# An antibody Fv modelled against Mycoplasma ribosomal protein uS10

The binder covers a helical face of small ribosomal subunit protein uS10 from Mycoplasma, the neighbouring strands and a proline-containing loop. This surface mixes hydrophobic side chains with several lysines. All structures are computed, and every statement about binding is a prediction drawn from a modelled interface.

Target sequence: MAKVTIKVKAFEASLVDAAALKIVETAKAAGAKVSGPVPLPTKREVFTVLKSVHVNKKSREQFEIRTNKRLIKLAEVSAELMDKLQRLNLPSGVKVEVINK

Starting Fv: VH: DVQLQESGPSLVKPSQTLSLTCSVTGDSVADDYWSWIRKFPGNRLEYMGYVTDDGKTDYNPSLKSRISITRDTSKNQYYLDLNSVTTEDTATYYCANAGFDYWGQGTLVTVSA VL: DIVLTQSPATLSVTPGNSVSLSCRASQSISSSLHWYQQKSHESPRLLIKFAKLLESGIPSRFSGSGSGTDFTLSINSVETEDFGMYFCQQSYNDPVTFGGGTKLEIK

Folding the sequences together gives this model.
Amino acid sequence: MAKVTIKVKAFEASLVDAAALKIVETAKAAGAKVSGPVPLPTKREVFTVLKSVHVNKKSREQFEIRTNKRLIKLAEVSAELMDKLQRLNLPSGVKVEVINK
Amino acid sequence: DVQLQESGPSLVKPSQTLSLTCSVTGDSVADDYWSWIRKFPGNRLEYMGYVTDDGKTDYNPSLKSRISITRDTSKNQYYLDLNSVTTEDTATYYCANAGFDYWGQGTLVTVSA
Amino acid sequence: DIVLTQSPATLSVTPGNSVSLSCRASQSISSSLHWYQQKSHESPRLLIKFAKLLESGIPSRFSGSGSGTDFTLSINSVETEDFGMYFCQQSYNDPVTFGGGTKLEIK
């Protein structure tokens, strides 16, 4: 039987968990075994930008991008389930990686 | 039929390292994320951390300076090392996959002089 | 860390009656709450994912509801094998955290 690892990424935790829920619901309805969701470490990227050169040389602004990630592992995945997963209406801004294992 | 079994000492002296083994059958340690959880007297559960399918780790910040989770894919086992234990580390220790679908039976570790 | 507060700490019930167990989160966790049962001398068993999704092999007398901060596990017509500890667990933020548990005991 096919085993599939799904990594779901988004910039907001609520968004990534909504997508994870939808994937889990779909997989359980299709009779697959579902493991997860497992929260993976949030990736943080910090950018420092100078606000002004002449007004305040030490003035800085920091921007942070946080990438939330969840792991879902599926077992006993049918071709029908793979097709249903591809048709899911996932929110814009959600990135899904599918890894066959 | 995934099964997990904890093994290791039931008694550890303060300041020593608590070392436990989880033996996995019915799945490969290389194919999932594997975690340790402990249950204190009084029934409080604490997630300790996991090791990934490619050997990376993520630890509860409360334990980060003391904990190490490792694995040996050839033996199909993964391990917990908890350094510098005190009596407050007395608990039942469980291994489980990171999704918490499969749990070991638990092993009581008492930290006492 | 997200704190999960379970109430009551102990719930006494006569078999055949129905009960509800509460779990409250210190912040919104959407629906990322999961329920476990732990009977005496056993390891935890997963009952419900995502507040409402019943796991395979779990009797239909178990159900879950809630979202945001307030969650409920319901057991309709409690059976003698249902006595034990019940824990909620969140997967919304790392680290994963568990509630303090509710002990379900015979009246």

Numbering is sequential along each chain. Binder residues are marked HC (heavy chain) or LC (light chain), and unmarked residues belong to the target. Each variant is made from and compared with the running best, initially the starting Fv.

## CDR-L3, CDR-H3 and their surroundings

With LC Y92D, predicted association with the target deteriorates sharply. The CDR-L3 tyrosine packs against A13 and hydrogen-bonds through its backbone to R70, whereas aspartate only grazes T42. The pose shifts, and contacts with S35, P37 and V38 disappear, suggesting that the ring helps seat the Fv.

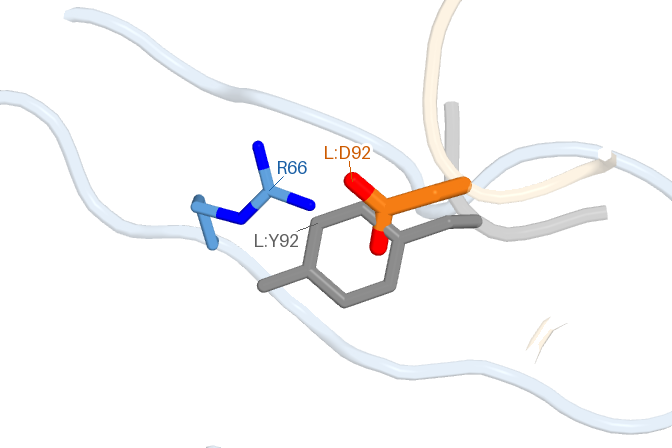
LC Y92D near R66, with the old binder overlaid on the new pose, the old side chain gray, the new one orange and target residues blue. These views use one predicted model apiece and draw its polar contacts as dashes; some don't hold up in repeat predictions, and the text doesn't count them.

The predicted outcome of HC G99L, LC L53F and LC V96A is a large loss of engagement. Originally, HC G99 in CDR-H3 lies lightly against S35, G36 and V38, LC L53 packs on L21 and E25, and LC V96 on P39. The variant cannot be placed with confidence, so its contacts offer no explanation.

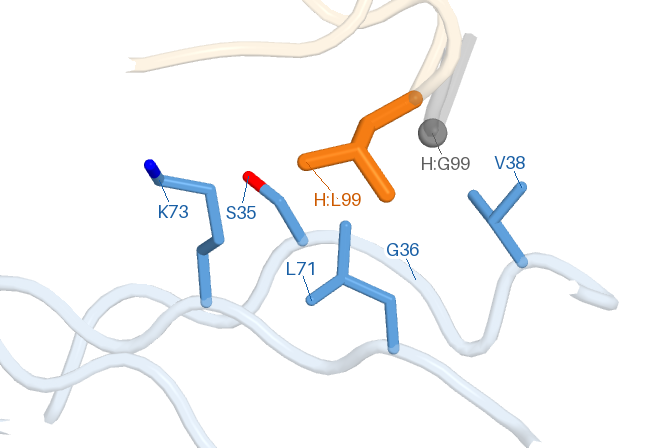
HC G99L with target S35, G36, V38, L71 and K73.

Together, HC Y50V, HC D58S and HC G99P are predicted to be strongly destabilizing for binding. In CDR-H2, valine gives up the tyrosine's packing on V38 and hydrogen bond to the P39 backbone, while serine keeps the P41 contact. Proline packs against S35, G36 and V38, but salt bridges to K28 and K101 vanish. Added packing at one site evidently need not improve the whole interface.

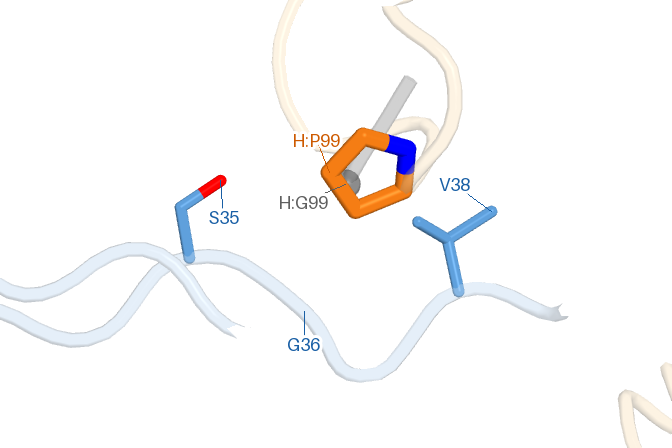
HC G99P with target S35, G36 and V38.

With HC Y33F, HC G99D and LC L53I, modelled association weakens greatly. The edits remove a hydroxyl from the ring lying on L40 and L71, add charge near V38 and reshape the side chain against L21. No reliable pose emerges, and the cause remains unresolved.

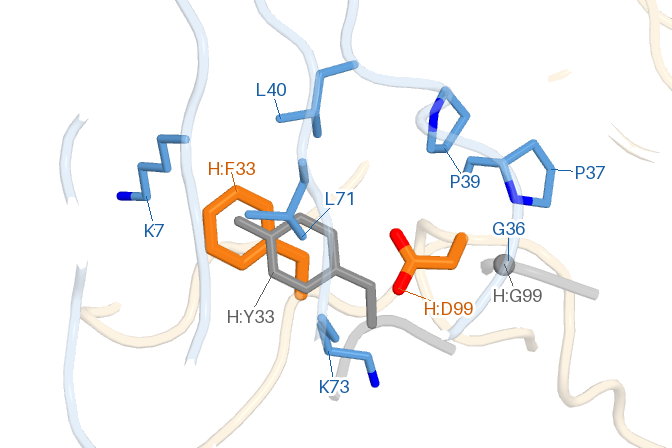
HC G99D and HC Y33F with target residues including G36, L40, L71 and K73.

## The leucine patch, the helix and the flanking lysines

For HC Y33R, the computed outcome is a large loss. Arginine retains this CDR-H1 position's packing on L40 and L71, although LC H34 loses P37. The contacts explain little, but positive charge may be unwelcome near K7 and K73.

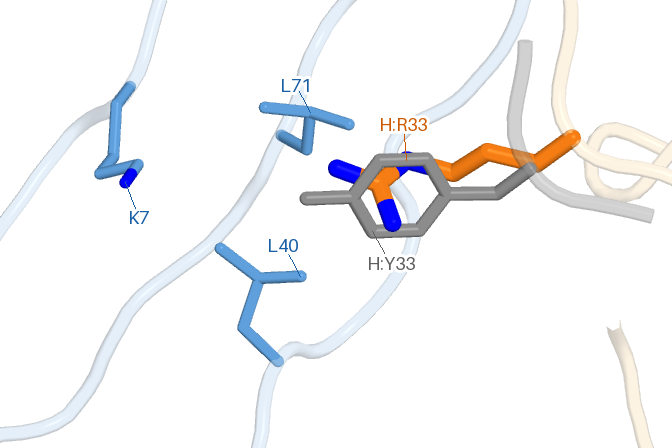
HC Y33R with target K7, L40 and L71.

The prediction for HC D27M, HC Y33W and HC D53Q is a marked destabilization of binding. Tryptophan still covers L40 and L71. Methionine forfeits the salt bridge to K3, glutamine that to K101, and the LC E55 bridge to K28 also goes. Weaker charge pairing is a plausible cause, though the bulkier ring may contribute.

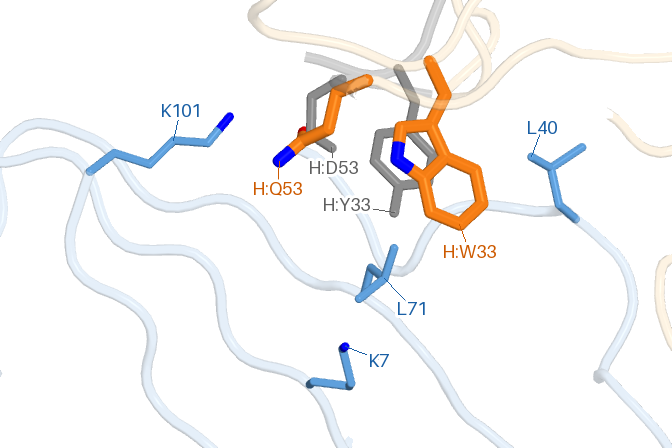
HC Y33W and HC D53Q with target K7, L40, L71 and K101.

With LC F50G, LC S91T and LC N93S, predicted association falls steeply. The CDR-L2 phenylalanine spans A20, L21, V24 and P37, while glycine scarcely reaches L21. In CDR-L3, threonine firms up a glancing contact with P39 and serine loses one. Uncovering the hydrophobic patch is the likeliest cost, though that edit is not isolated.

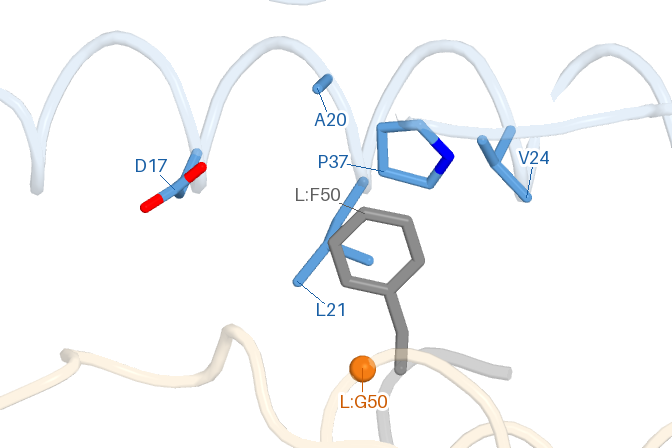
LC F50G with target D17, A20, L21, V24 and P37.

The expected outcome of HC Y33E is a loss of engagement. Glutamate keeps L71 and forms a salt bridge with K73, but leaves L40. The new ion pair apparently cannot repay the lost aromatic packing.

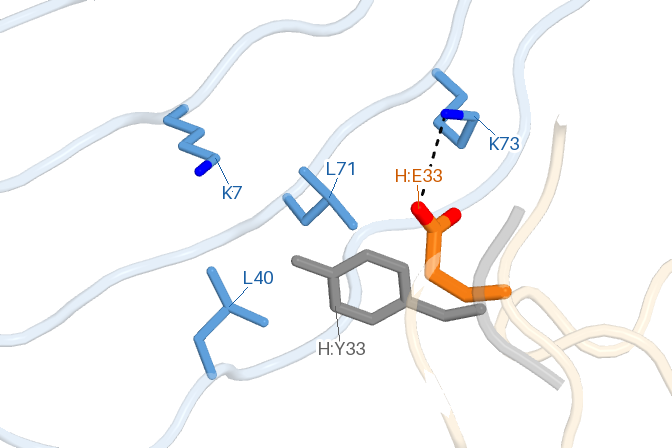
HC Y33E with target K7, L40, L71 and K73.

In combination, HC D53E, HC A98S and LC S32A are predicted to destabilize binding severely. The longer acid switches from K101 to K7, serine loosens alanine's packing on V38, and LC A32 cannot hydrogen-bond to D17. Further salt bridges appear at K73 and K101, yet seem not to offset these losses and that of LC H34 against P37.

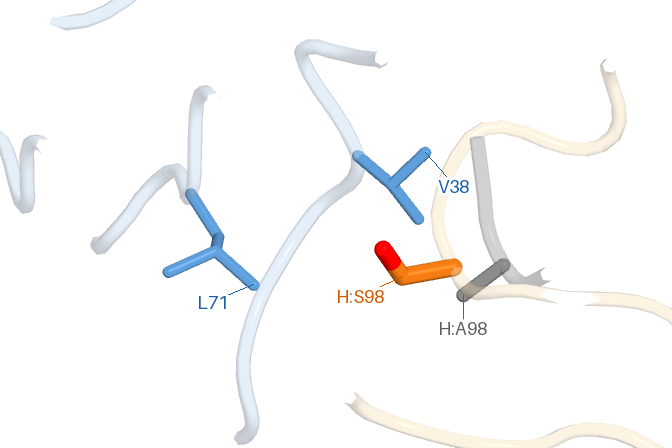
HC A98S with target V38 and L71.

With HC Y33D, modelled association deteriorates. The short aspartate only brushes L71 and K73, giving up the tyrosine's packing on both leucines. Both acids cost less than arginine here, consistent with a site that prefers a ring and particularly disfavors positive charge.

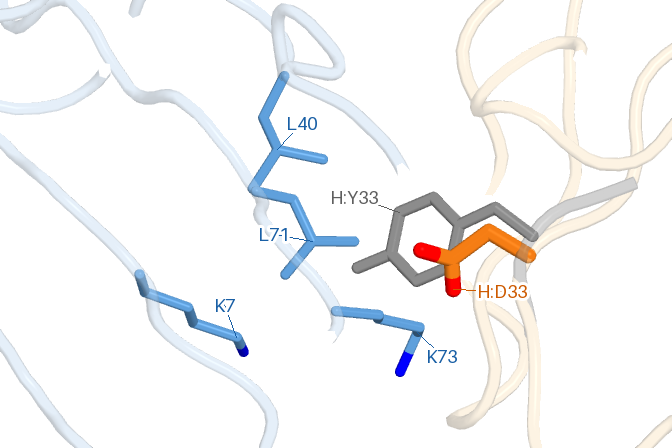
HC Y33D with target K7, L40, L71 and K73.

The computed result of LC E55Q is weaker engagement. Glutamine is similar in size but uncharged, and the salt bridge to K28 fades to a marginal contact. No other contact changes, which points to the value of this ion pair.

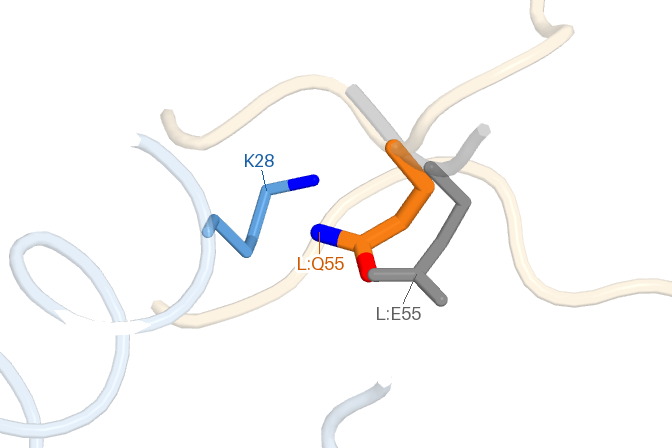
LC E55Q with target K28.

## The S35 strand and the surface around P37 and P39

HC G99A is predicted to be stabilizing for binding. The added methyl group turns a light touch into packing on S35, although HC N97 loses its hydrogen bond to that residue. Alanine may fill a small gap or steady CDR-H3. Leucine, proline and aspartate may fit less well, but each came with other edits. This variant becomes the running best.

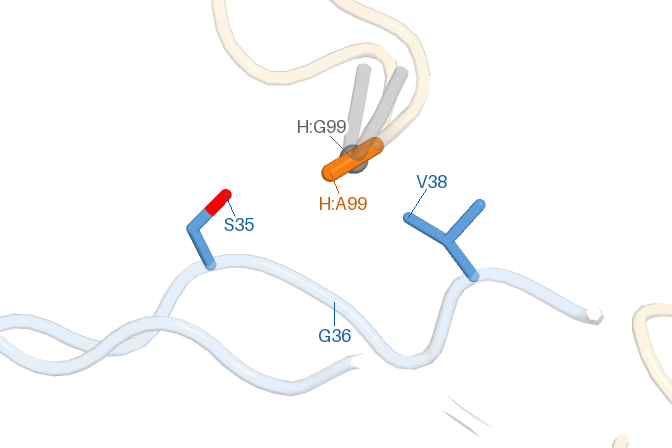
HC G99A with target S35, G36 and V38.

With HC D101E, predicted association declines. Glutamate preserves the aspartate's packing and hydrogen bond at S35 and adds a bond to the G36 backbone. However, HC A99 loses S35, HC D32 loses K73, and LC K49 loses its bond to the V34 backbone. The extra methylene seems to displace neighbouring contacts.

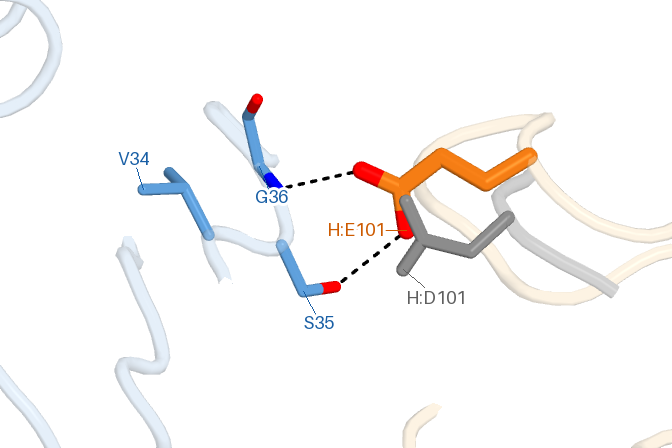
HC D101E with target V34, S35 and G36.

The modelled outcome of HC Y50G, LC F50L and LC L54N is a loss. Glycine removes a tyrosine that, in the running best, only skims V38 through P41. Leucine keeps L21, V24 and P37 but misses A20. Asparagine gains a backbone hydrogen bond to K28, while the LC E55 salt bridge disappears. Removing the two rings may matter, but the effects cannot be separated.

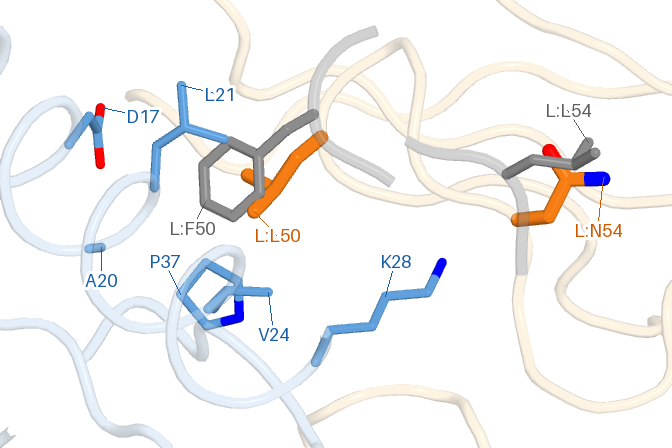
LC F50L and LC L54N with target residues including A20, L21, V24, K28 and P37.

Jointly, LC K52Y, LC S91T and LC D94L are predicted to stabilize binding. Tyrosine packs on L21, where lysine had no stable contact, and threonine maintains packing on P39. Leucine replaces an acid that grazed the prolines and settles against P39, L40 and P41. HC D32 gains a salt bridge to K73, and hydrogen bonds form at P39 and K28. Broader hydrophobic coverage probably helps, though no single edit can be credited. All three are carried forward.

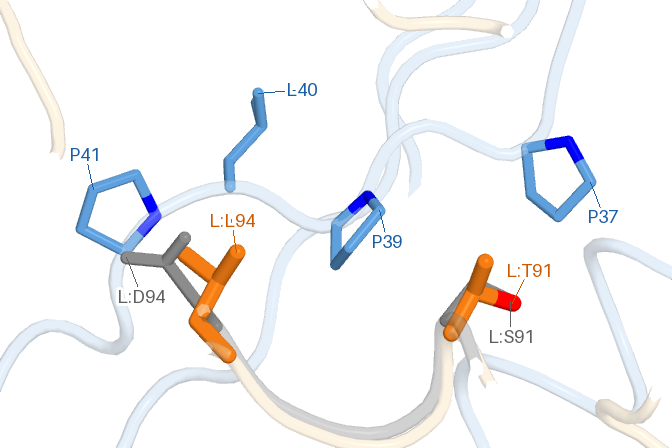
LC S91T and LC D94L with target P37, P39, L40 and P41.

## The whole interface

The best design combines HC G99A with LC K52Y, LC S91T and LC D94L. Its predicted binding is far better than that of the starting Fv, and its interface is modelled with confidence.

Final Fv: VH: DVQLQESGPSLVKPSQTLSLTCSVTGDSVADDYWSWIRKFPGNRLEYMGYVTDDGKTDYNPSLKSRISITRDTSKNQYYLDLNSVTTEDTATYYCANAAFDYWGQGTLVTVSA VL: DIVLTQSPATLSVTPGNSVSLSCRASQSISSSLHWYQQKSHESPRLLIKFAYLLESGIPSRFSGSGSGTDFTLSINSVETEDFGMYFCQQTYNLPVTFGGGTKLEIK

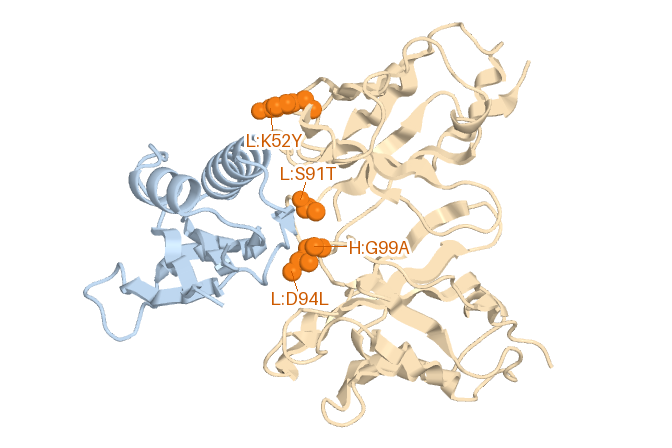
The final complex, with the target pale blue, the binder pale orange and side chains that differ from the start as orange spheres.

The predictions favor aromatic and aliphatic cover for the target's hydrophobic patches. Single edits support tyrosine at HC 33, over L40 and L71, and at LC 92, beside A13. Combined edits suggest phenylalanine at LC 50 and tyrosine at LC 52 against the helix around L21, with leucine at LC 94 along P39 to P41. Near S35, compact side chains are preferred: alanine at HC 99 and aspartate at HC 101. At the rim, K28 favors glutamate at LC 55, and K73 pairs with HC D32.

The models argue against replacing the HC 33 or LC 92 rings with charged residues, neutralizing LC E55 or lengthening HC D101. A new salt bridge or hydrogen bond appears to be a poor trade when it costs existing packing.